Client: The target is a bacterial DUF5615 domain-containing protein, and the binder is an antibody Fv.

Target sequence: MKPRFLLDENINRAIQRQLRRQHPSLEVLAVGDPGAPPSGTSDPDILNWIEENSYLLVTENRSTIPAHLSDHFASGRHIPGLFWVRPGAGVGRIIEELHLIWLASATEEYRDRTLFIPLD

Starting design: VH: EVQLVQSGAEVKKPGSSVKVSCKASGGSFRKSDISWVRQAPGQGLEWMGVIVLIRGTANYAQKFQGRVTITADESTSTAYMELSSLRSEDTAVYYCARHENFISAFEYWGQGTLVTVSS VL: NFMLTQPHSVSESPGKTVTISCTRSSGSMDELFIQWYQQRPGSAPTTVIYENKYRPSGVPDRFSGSIDSSSNSASLTISGLKTEDEADYYCQSFDMDSESTVFGGGTKLTVL

Computed backbone of the complex, before any changes:
């Protein structure tokens, strides 16, 4: 199964728009979109949602998600994967990275993993 | 069960390089990260760097940037750490250690490799 | 960039309780996940506490971990001390800003 991405509500929406334009087959939602978690959905509920729907989370939230992720794992739950956007990363570099992940990977490869993007 | 088996002890001269191997067995090699941690005699643990196996990319502690190279060979499930321009203060036991995420502990450790740099 | 500071040594009698501290130099301890390792002479470290408070399978429940926000520190507490608990203990966390692992300096526990 090809990776599907959920962008956290604080991620620049230009990333979603450009991914869709450049790569129409790539599935990307943002929090607040139809079919995605509503704006203001809590971190625990976001983690449950991505688990249930098999989405990889893309986020800048370094302050609260780590604690909720620990609790999520301790309760026997899992995630399809999570990508931490590095502060100051350029929109074009993030787009390139998500496209490479989509091209080169299956969703199950990132199960319970967290990775920083862009990798360099 | 995961096991990490390291290459044997080495004696090196100052200015040379050393390359230590860490062969993993059990579990999925690609789904984890391998860190290298050293311990000088009577001293604490010192993190040197990590390789993120799913991407094949490495990140290094600032102290070792420019002297350390961490690589992996997925076909043999082996990670490598190479430390160049050796000095006497690089005499230490070098460990590889495996973890799934940055929030997780190092669940599996190699047996350690003693590198002695004699002046 | 932060450091984790531990006392150099602690000692206590068999049957008693000891607490080993791990203090963050800058930033809030509440933002970290603290691991604790036990290391006996000549051996690799082994995990006794992960993610602040959880014990791996096989670690006795007399080992516990906690976070104290007011002192900006983590603690490893060992109750009912046994002579076999004599070892070096390290706290460890991750610095998301430098994307680097940070170890405390280590604490030698002596059981008298």
């Amino acid at each position: 199964m090809k990776p599907r991405f959920l962008l956290d509500e604080n991620i620049n929406r230009a990333i979603q728009r450009q991914l869709r334009r450049q790569h129409p087959s790539l599935e990307v939602l943002a929090v607040g979109d139809p079919g995605a978690p509503p704006s203001g959905t809590s971190d625990p509920d976001i983690l449950n949602w991505i688990e249930e729907n098999s989405y990889l989370l893309v986020t800048e939230n370094r302050s609260t998600i780590p604690a909720h992720l620990s609790d999520h794992f301790a309760s026997g739950r899992h995630i399809p994967g999570l990508f931490w956007v590095r502060p100051g990363a350029g929109v074009g570099r993030i787009i390139e990275e998500l496209h490479l992940i989509w091209l080169a990977s299956a969703t199950e490869e990132y199960r319970d993993r967290t990775l920083f993007i862009p990798l360099d | 069960e995961v096991q990490l088996v390291q290459s044997g002890a080495e004696v090196k001269k100052p200015g040379s390089s050393v390359k230590v191997s860490c062969k993993a067995s059990g579990g999925s090699f690609r789904k984890s990260d391998i860190s290298w941690v050293r311990q000088a005699p009577g001293q604490g643990l010192e993190w040197m760097g990590v390789i993120v196996l799913i991407r094949g990319t490495a990140n290094y502690a600032q102290k070792f940037q420019g002297r350390v190279t961490i690589t992996a060979d997925e076909s043999t499930s082996t990670a490598y750490m190479e430390l160049s321009s050796l000095r006497s203060e690089d005499t230490a036991v070098y460990y590889c250690a495996r973890h799934e995420n940055f929030i997780s502990a190092f669940e599996y450790w190699g047996q350690g490799t003693l590198v002695t740099v004699s002046s | 960039n932060f450091m984790l500071t531990q006392p150099h040594s602690v000692s206590e009698s068999p049957g008693k309780t000891v607490t080993i501290s791990c203090t963050r130099s800058s930033g809030s301890m509440d933002e970290l996940f603290i691991q604790w390792y036990q290391q006996r002479p000549g051996s690799a470290p082994t995990t006794v506490i992960y993610e602040n408070k959880y014990r791996p399978s096989g670690v006795p429940d007399r080992f516990s971990g906690s976070i104290d926000s007011s002192s900006n520190s983590a603690s490893l507490t060992i109750s009912g001390l046994k002579t076999e608990d004599e070892a070096d203990y390290y706290c460890q966390s991750f610095d998301m800003d430098s994307e680097s692992t940070v170890f405390g300096g280590g604490t030698k526990l002596t059981v008298l």

What is the site like?

Consultant: It spans strands, helices and loops, mixing hydrophobic target residues such as Trp84, Leu115 and Phe116 with charged ones such as Arg86, Glu109 and Arg113. All structures and binding changes here come from a prediction model and its rating of the interface, with no laboratory measurement. I call binder residues heavy or light, numbered sequentially along each chain.

Client: What happens with heavy Ile54 to Arg and heavy Arg55 to His, both in CDR-H2?

Consultant: Predicted binding is greatly reduced. In the starting design, heavy Ile54 rests against target Glu109, Tyr110 and Leu115, while heavy Arg55 lies against target Leu119. The variant has no reliable placement, so its contacts are unknown. A charge may suit the largely nonpolar setting of heavy 54 poorly, but neither swap can be blamed separately. The start remains the working design.

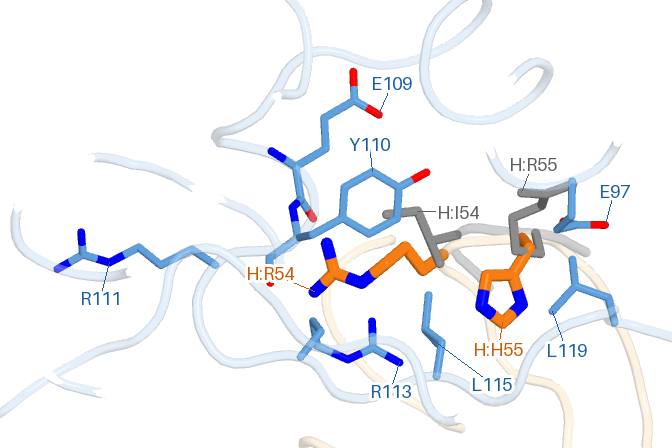
Heavy Ile54 to Arg and Arg55 to His are overlaid on the earlier pose, with old side chains gray, new ones orange, and target residues, including Tyr110, Leu115 and Leu119, blue. These views use one predicted model apiece and draw its polar contacts as dashes; the discussion ignores those that don't recur across predictions.

Client: And light Met96 to Thr with light Glu99 to Asp, in CDR-L3?

Consultant: This variant is expected to be a much weaker binder, and is dropped. Light Met96 lies against target Arg62, Trp84 and Phe116. Light Glu99 also touches that phenylalanine and forms a salt bridge with target Arg86. Both replacements are shorter and may fail to reach, though the model offers no trustworthy arrangement to confirm it.

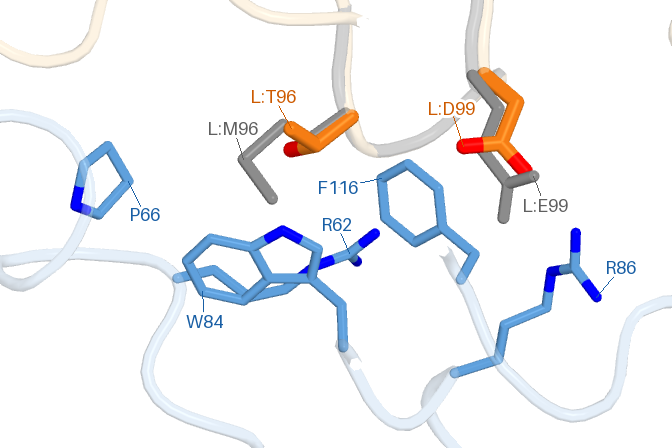
Light Met96 to Thr and Glu99 to Asp are overlaid on the earlier pose near target Arg62, Trp84, Arg86 and Phe116.

Client: What about heavy Arg30 to Asn in CDR-H1, together with heavy Ile54 to Val?

Consultant: The predicted effect is strongly negative, so neither is kept. Asparagine lacks the charge that pairs heavy Arg30 with target Glu109, and valine offers less surface to target Tyr110 and Leu115. Either loss could matter, but the complex is too uncertain to show new contacts.

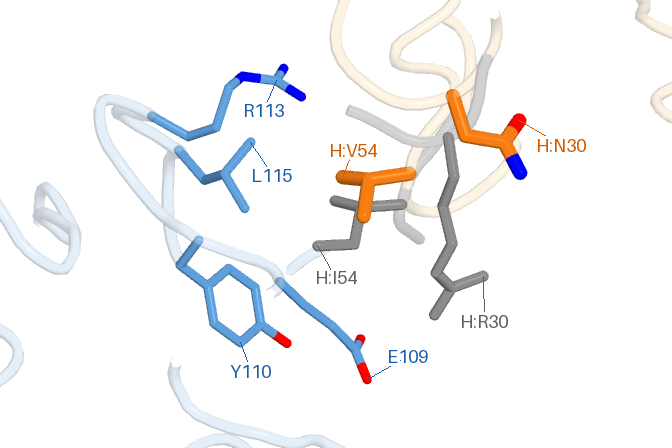
Heavy Arg30 to Asn and Ile54 to Val appear with target Glu109, Tyr110, Arg113 and Leu115.

Client: How does light Glu99 to Asp fare alone?

Consultant: It is expected to reduce affinity sharply, and the working design stays. Again, no dependable pose emerges. Aspartate keeps the charge but is one methylene shorter, which suggests that reach or nonpolar surface toward target Arg86 and Phe116 matters here.

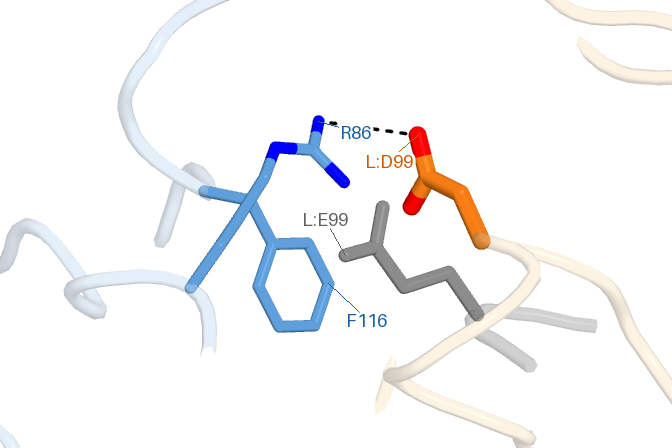
Light Glu99 to Asp is shown beside target Arg86 and Phe116.

Client: What does heavy Arg55 to Trp do?

Consultant: Predicted binding is improved, and this becomes the working design. Arginine touches only target Leu119. Tryptophan keeps that contact and spreads across target Phe83, Ile101, Tyr110, Leu115 and Ile117. Its broad indole ring probably covers this hydrophobic patch better than a flexible, charged side chain can.

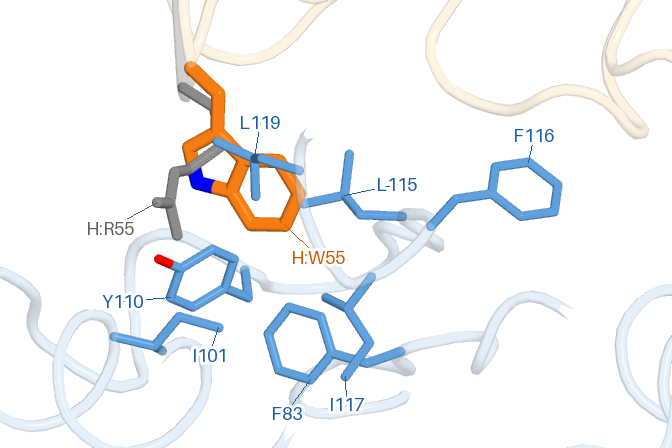
Heavy Arg55 to Trp is shown among target Phe83, Ile101, Tyr110, Leu115, Ile117 and Leu119.

Client: With that tryptophan in place, what about light Glu99 to Asp?

Consultant: The variant is far inferior by the score, so glutamate stays. Aspartate still forms the salt bridge with target Arg86, but no longer lies closely against that residue or target Phe116. Elsewhere, heavy Trp55 loses touch with target Tyr110. The charge pair alone seems insufficient to make up for the lost packing.

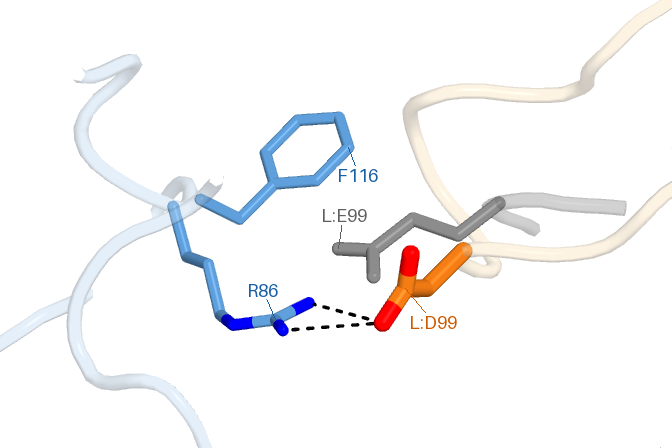
Light Glu99 to Asp, in the design carrying heavy Trp55, appears with target Arg86 and Phe116.

Client: How about heavy Ile103 to Ser, in CDR-H3?

Consultant: Predicted binding is essentially unchanged, and the swap is not adopted. Isoleucine leans on target Phe73, whereas the small, polar serine finds no lasting partner. Heavy Asn101 gains a hydrogen bond to target Arg113. That may compensate, or the hydrophobic contact may simply contribute little.

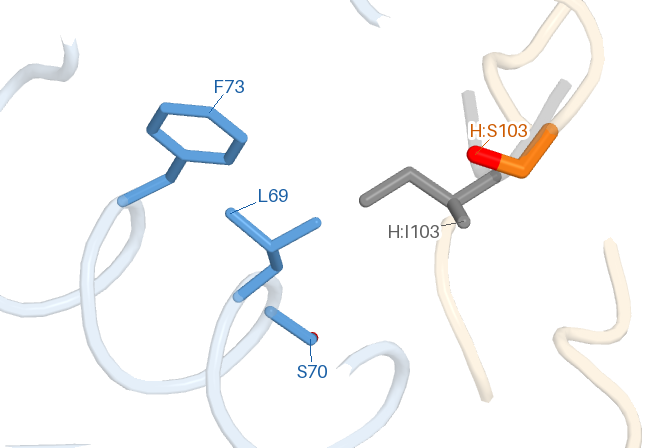
Heavy Ile103 to Ser is shown near target Leu69, Ser70 and Phe73.

Client: In the same loop, what of heavy Glu100 to Arg plus heavy Phe102 to Trp?

Consultant: The predicted effect is neutral, leaving the working design as it is. Heavy 100 bonds to target Arg113 through its backbone, which may be why that bond survives the charge reversal. At heavy 102, tryptophan still meets target Trp84 and Phe116, adds Pro66, and trades packing against Thr114 for a hydrogen bond. The pair brings no net benefit, though opposing effects could be hidden.

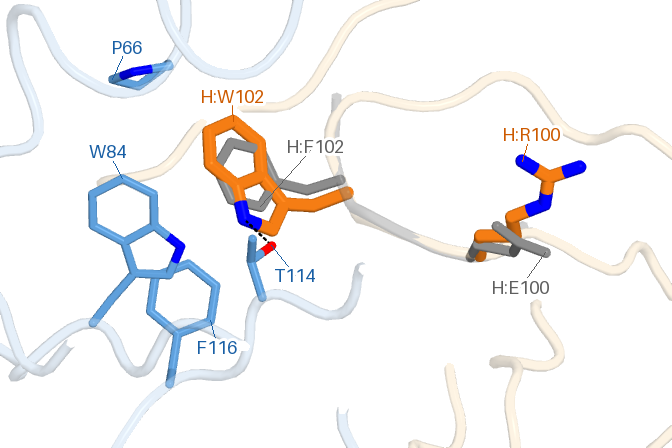
Heavy Glu100 to Arg and Phe102 to Trp appear with target Pro66, Trp84, Thr114 and Phe116.

Client: And heavy Lys31 to Asn, in CDR-H1, with heavy Glu100 to Gln?

Consultant: Together they are expected to enhance affinity, and both join the working design. Each position keeps its backbone hydrogen bond to target Arg113, and heavy Asn31 also settles against that arginine. Neutral amides may fit around it better, but the contact change is small and neither swap can take the credit alone.

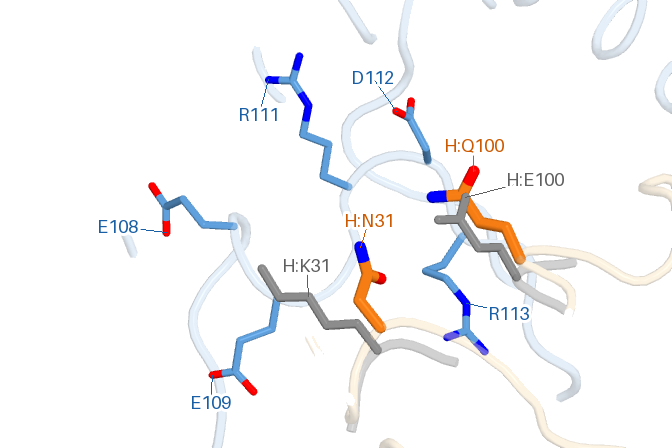
Heavy Lys31 to Asn and Glu100 to Gln are shown near target Glu109, Asp112 and Arg113.

Client: What comes of light Phe33 to Leu, in CDR-L1?

Consultant: Predicted binding is greatly improved, so it is carried forward. Leucine touches the same target helix residues as phenylalanine: Pro66, Ala67 and Ser70. Heavy Asn101 also gains packing against target Thr114. The smaller hydrophobic side chain might let the loops seat more comfortably, but the contacts do not explain so large a gain.

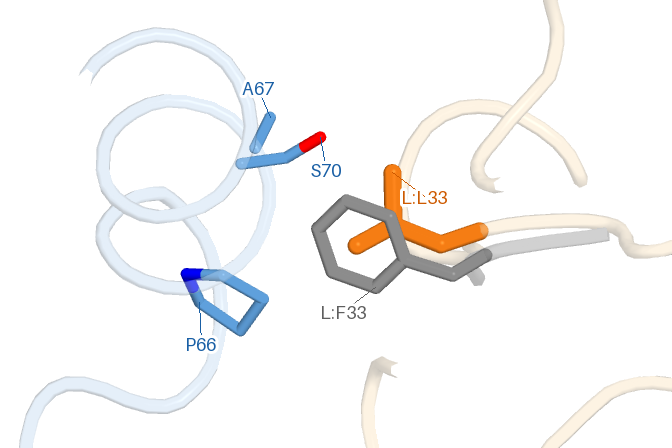
Light Phe33 to Leu is shown beside target Pro66, Ala67 and Ser70.

Client: Suppose heavy Trp55 to Arg is combined with light Met96 to Phe?

Consultant: That variant is about level by the score, and is not kept. Heavy Arg55 gives up target Phe83, Tyr110 and Ile117, but forms a salt bridge with target Glu97 and a hydrogen bond to the backbone of target Phe116. Light Phe96 retains methionine's packing partners and adds target Pro66, while losing the backbone bond to target Arg62. Light Asp97 gains a salt bridge to that arginine. Since tryptophan outranks arginine as a single swap, these gains may offset its removal.

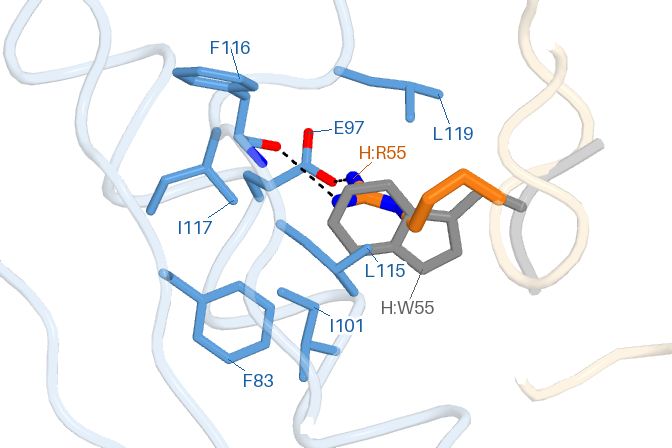
Heavy Trp55 to Arg appears among target Phe83, Glu97, Leu115, Phe116, Ile117 and Leu119.

Client: What about heavy Thr57 to Ser, in CDR-H2?

Consultant: Expected affinity is about the same, and threonine stays. It has no consistent target contact, and serine only grazes target Leu119. A conservative change at the rim presumably has little to disturb.

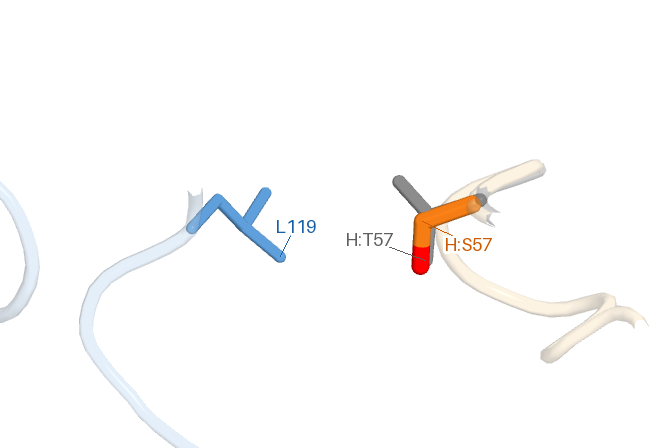
Heavy Thr57 to Ser is shown near target Leu119.

Client: And heavy Phe102 to Gln with light Tyr54 to Glu, the latter in CDR-L2?

Consultant: Predicted binding is roughly unchanged, and neither is adopted. Heavy Gln102 keeps target Phe116 but loses Trp84 and Thr114. Light Glu54 loses tyrosine's hydrogen bond to target Asp71 and merely brushes target Ala74. Other helix contacts go too, including the salt bridge from light Lys53 to target Asp71. Meanwhile, heavy Asn31 and Asn101 gain contacts with target Arg113, and heavy Thr57 with target Leu119. The interface may be shifting its load away from the helix.

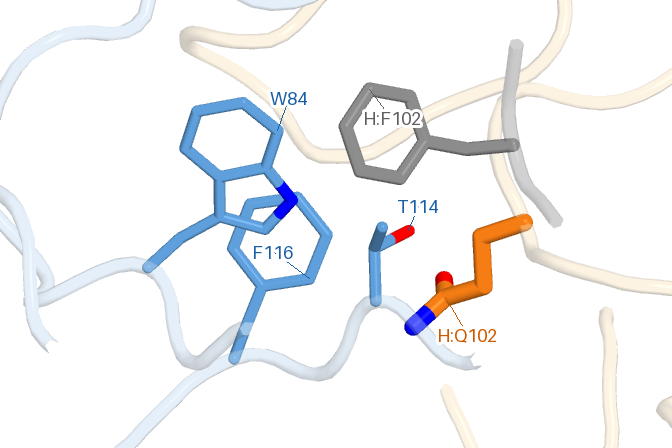
Heavy Phe102 to Gln appears with target Trp84, Thr114 and Phe116.

Client: How does light Glu99 to Ile compare?

Consultant: Its predicted effect is neutral, so the working design stands. Isoleucine cannot form the salt bridge, yet lies against target Arg86 and Phe116. Set beside aspartate, this suggests that packing matters more than charge here. Other changes blur the comparison: heavy Trp55, Asn59 and Asn101 gain hydrogen bonds, while heavy Ile103, light Leu33 and light Phe94 lose some packing.

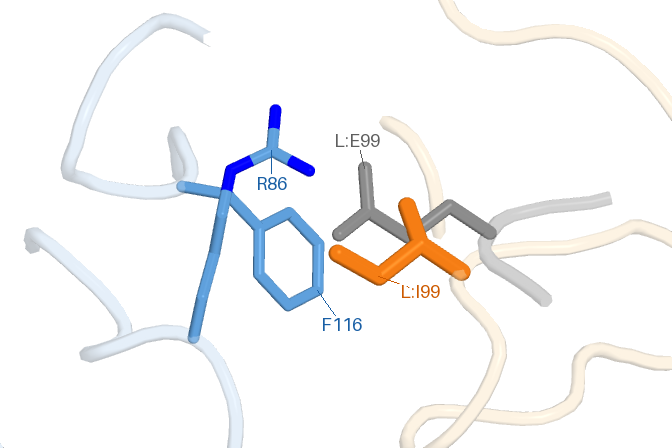
Light Glu99 to Ile is shown beside target Arg86 and Phe116.

Client: Which design ranks highest overall?

Consultant: The one carrying heavy Lys31 to Asn, heavy Arg55 to Trp, heavy Glu100 to Gln and light Phe33 to Leu. It is expected to be a much stronger binder than the start, and its interface is modelled with confidence.

Its sequence: VH: EVQLVQSGAEVKKPGSSVKVSCKASGGSFRNSDISWVRQAPGQGLEWMGVIVLIWGTANYAQKFQGRVTITADESTSTAYMELSSLRSEDTAVYYCARHQNFISAFEYWGQGTLVTVSS VL: NFMLTQPHSVSESPGKTVTISCTRSSGSMDELLIQWYQQRPGSAPTTVIYENKYRPSGVPDRFSGSIDSSSNSASLTISGLKTEDEADYYCQSFDMDSESTVFGGGTKLTVL

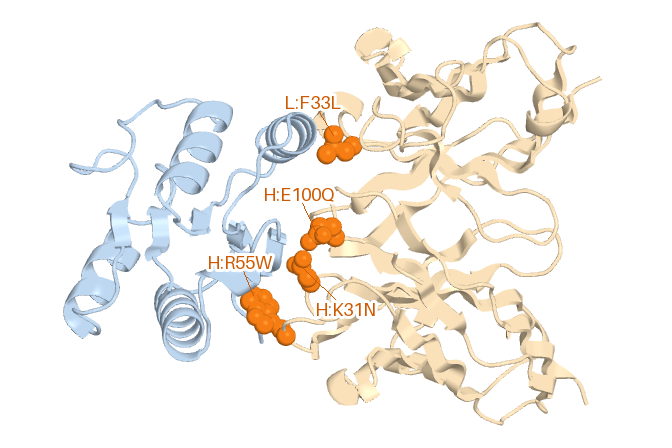
The whole final complex shows the target in pale blue, the binder in pale orange, and side chains that differ from the start as orange spheres.

Client: So what does this target want from a binder?

Consultant: The predictions favor hydrophobic cover for the patch around target Tyr110, Leu115 and Ile117, supplied by isoleucine at heavy 54 and tryptophan at heavy 55. Against the helix at target Pro66, they strongly prefer leucine to phenylalanine at light 33. Target Phe116 is surrounded by heavy Phe102 and light Phe94, Met96 and Glu99. Light 99 appears to need enough hydrocarbon to touch it, as glutamate and isoleucine have.

On the polar side, the favored design pairs heavy Arg30 with target Glu109 and heavy Asp33 with target Arg113. Heavy Asn101 hydrogen-bonds to target Asp112 and Thr114, and amides at heavy 31 and 100 are favored as a pair. Heavy 57 and 103 tolerate serine, while heavy 102 and light 54 tolerate the combinations tried.

The predictions argue against aspartate at light 99, and against replacing heavy Ile54 with a charged or smaller residue, although that second warning rests only on paired swaps.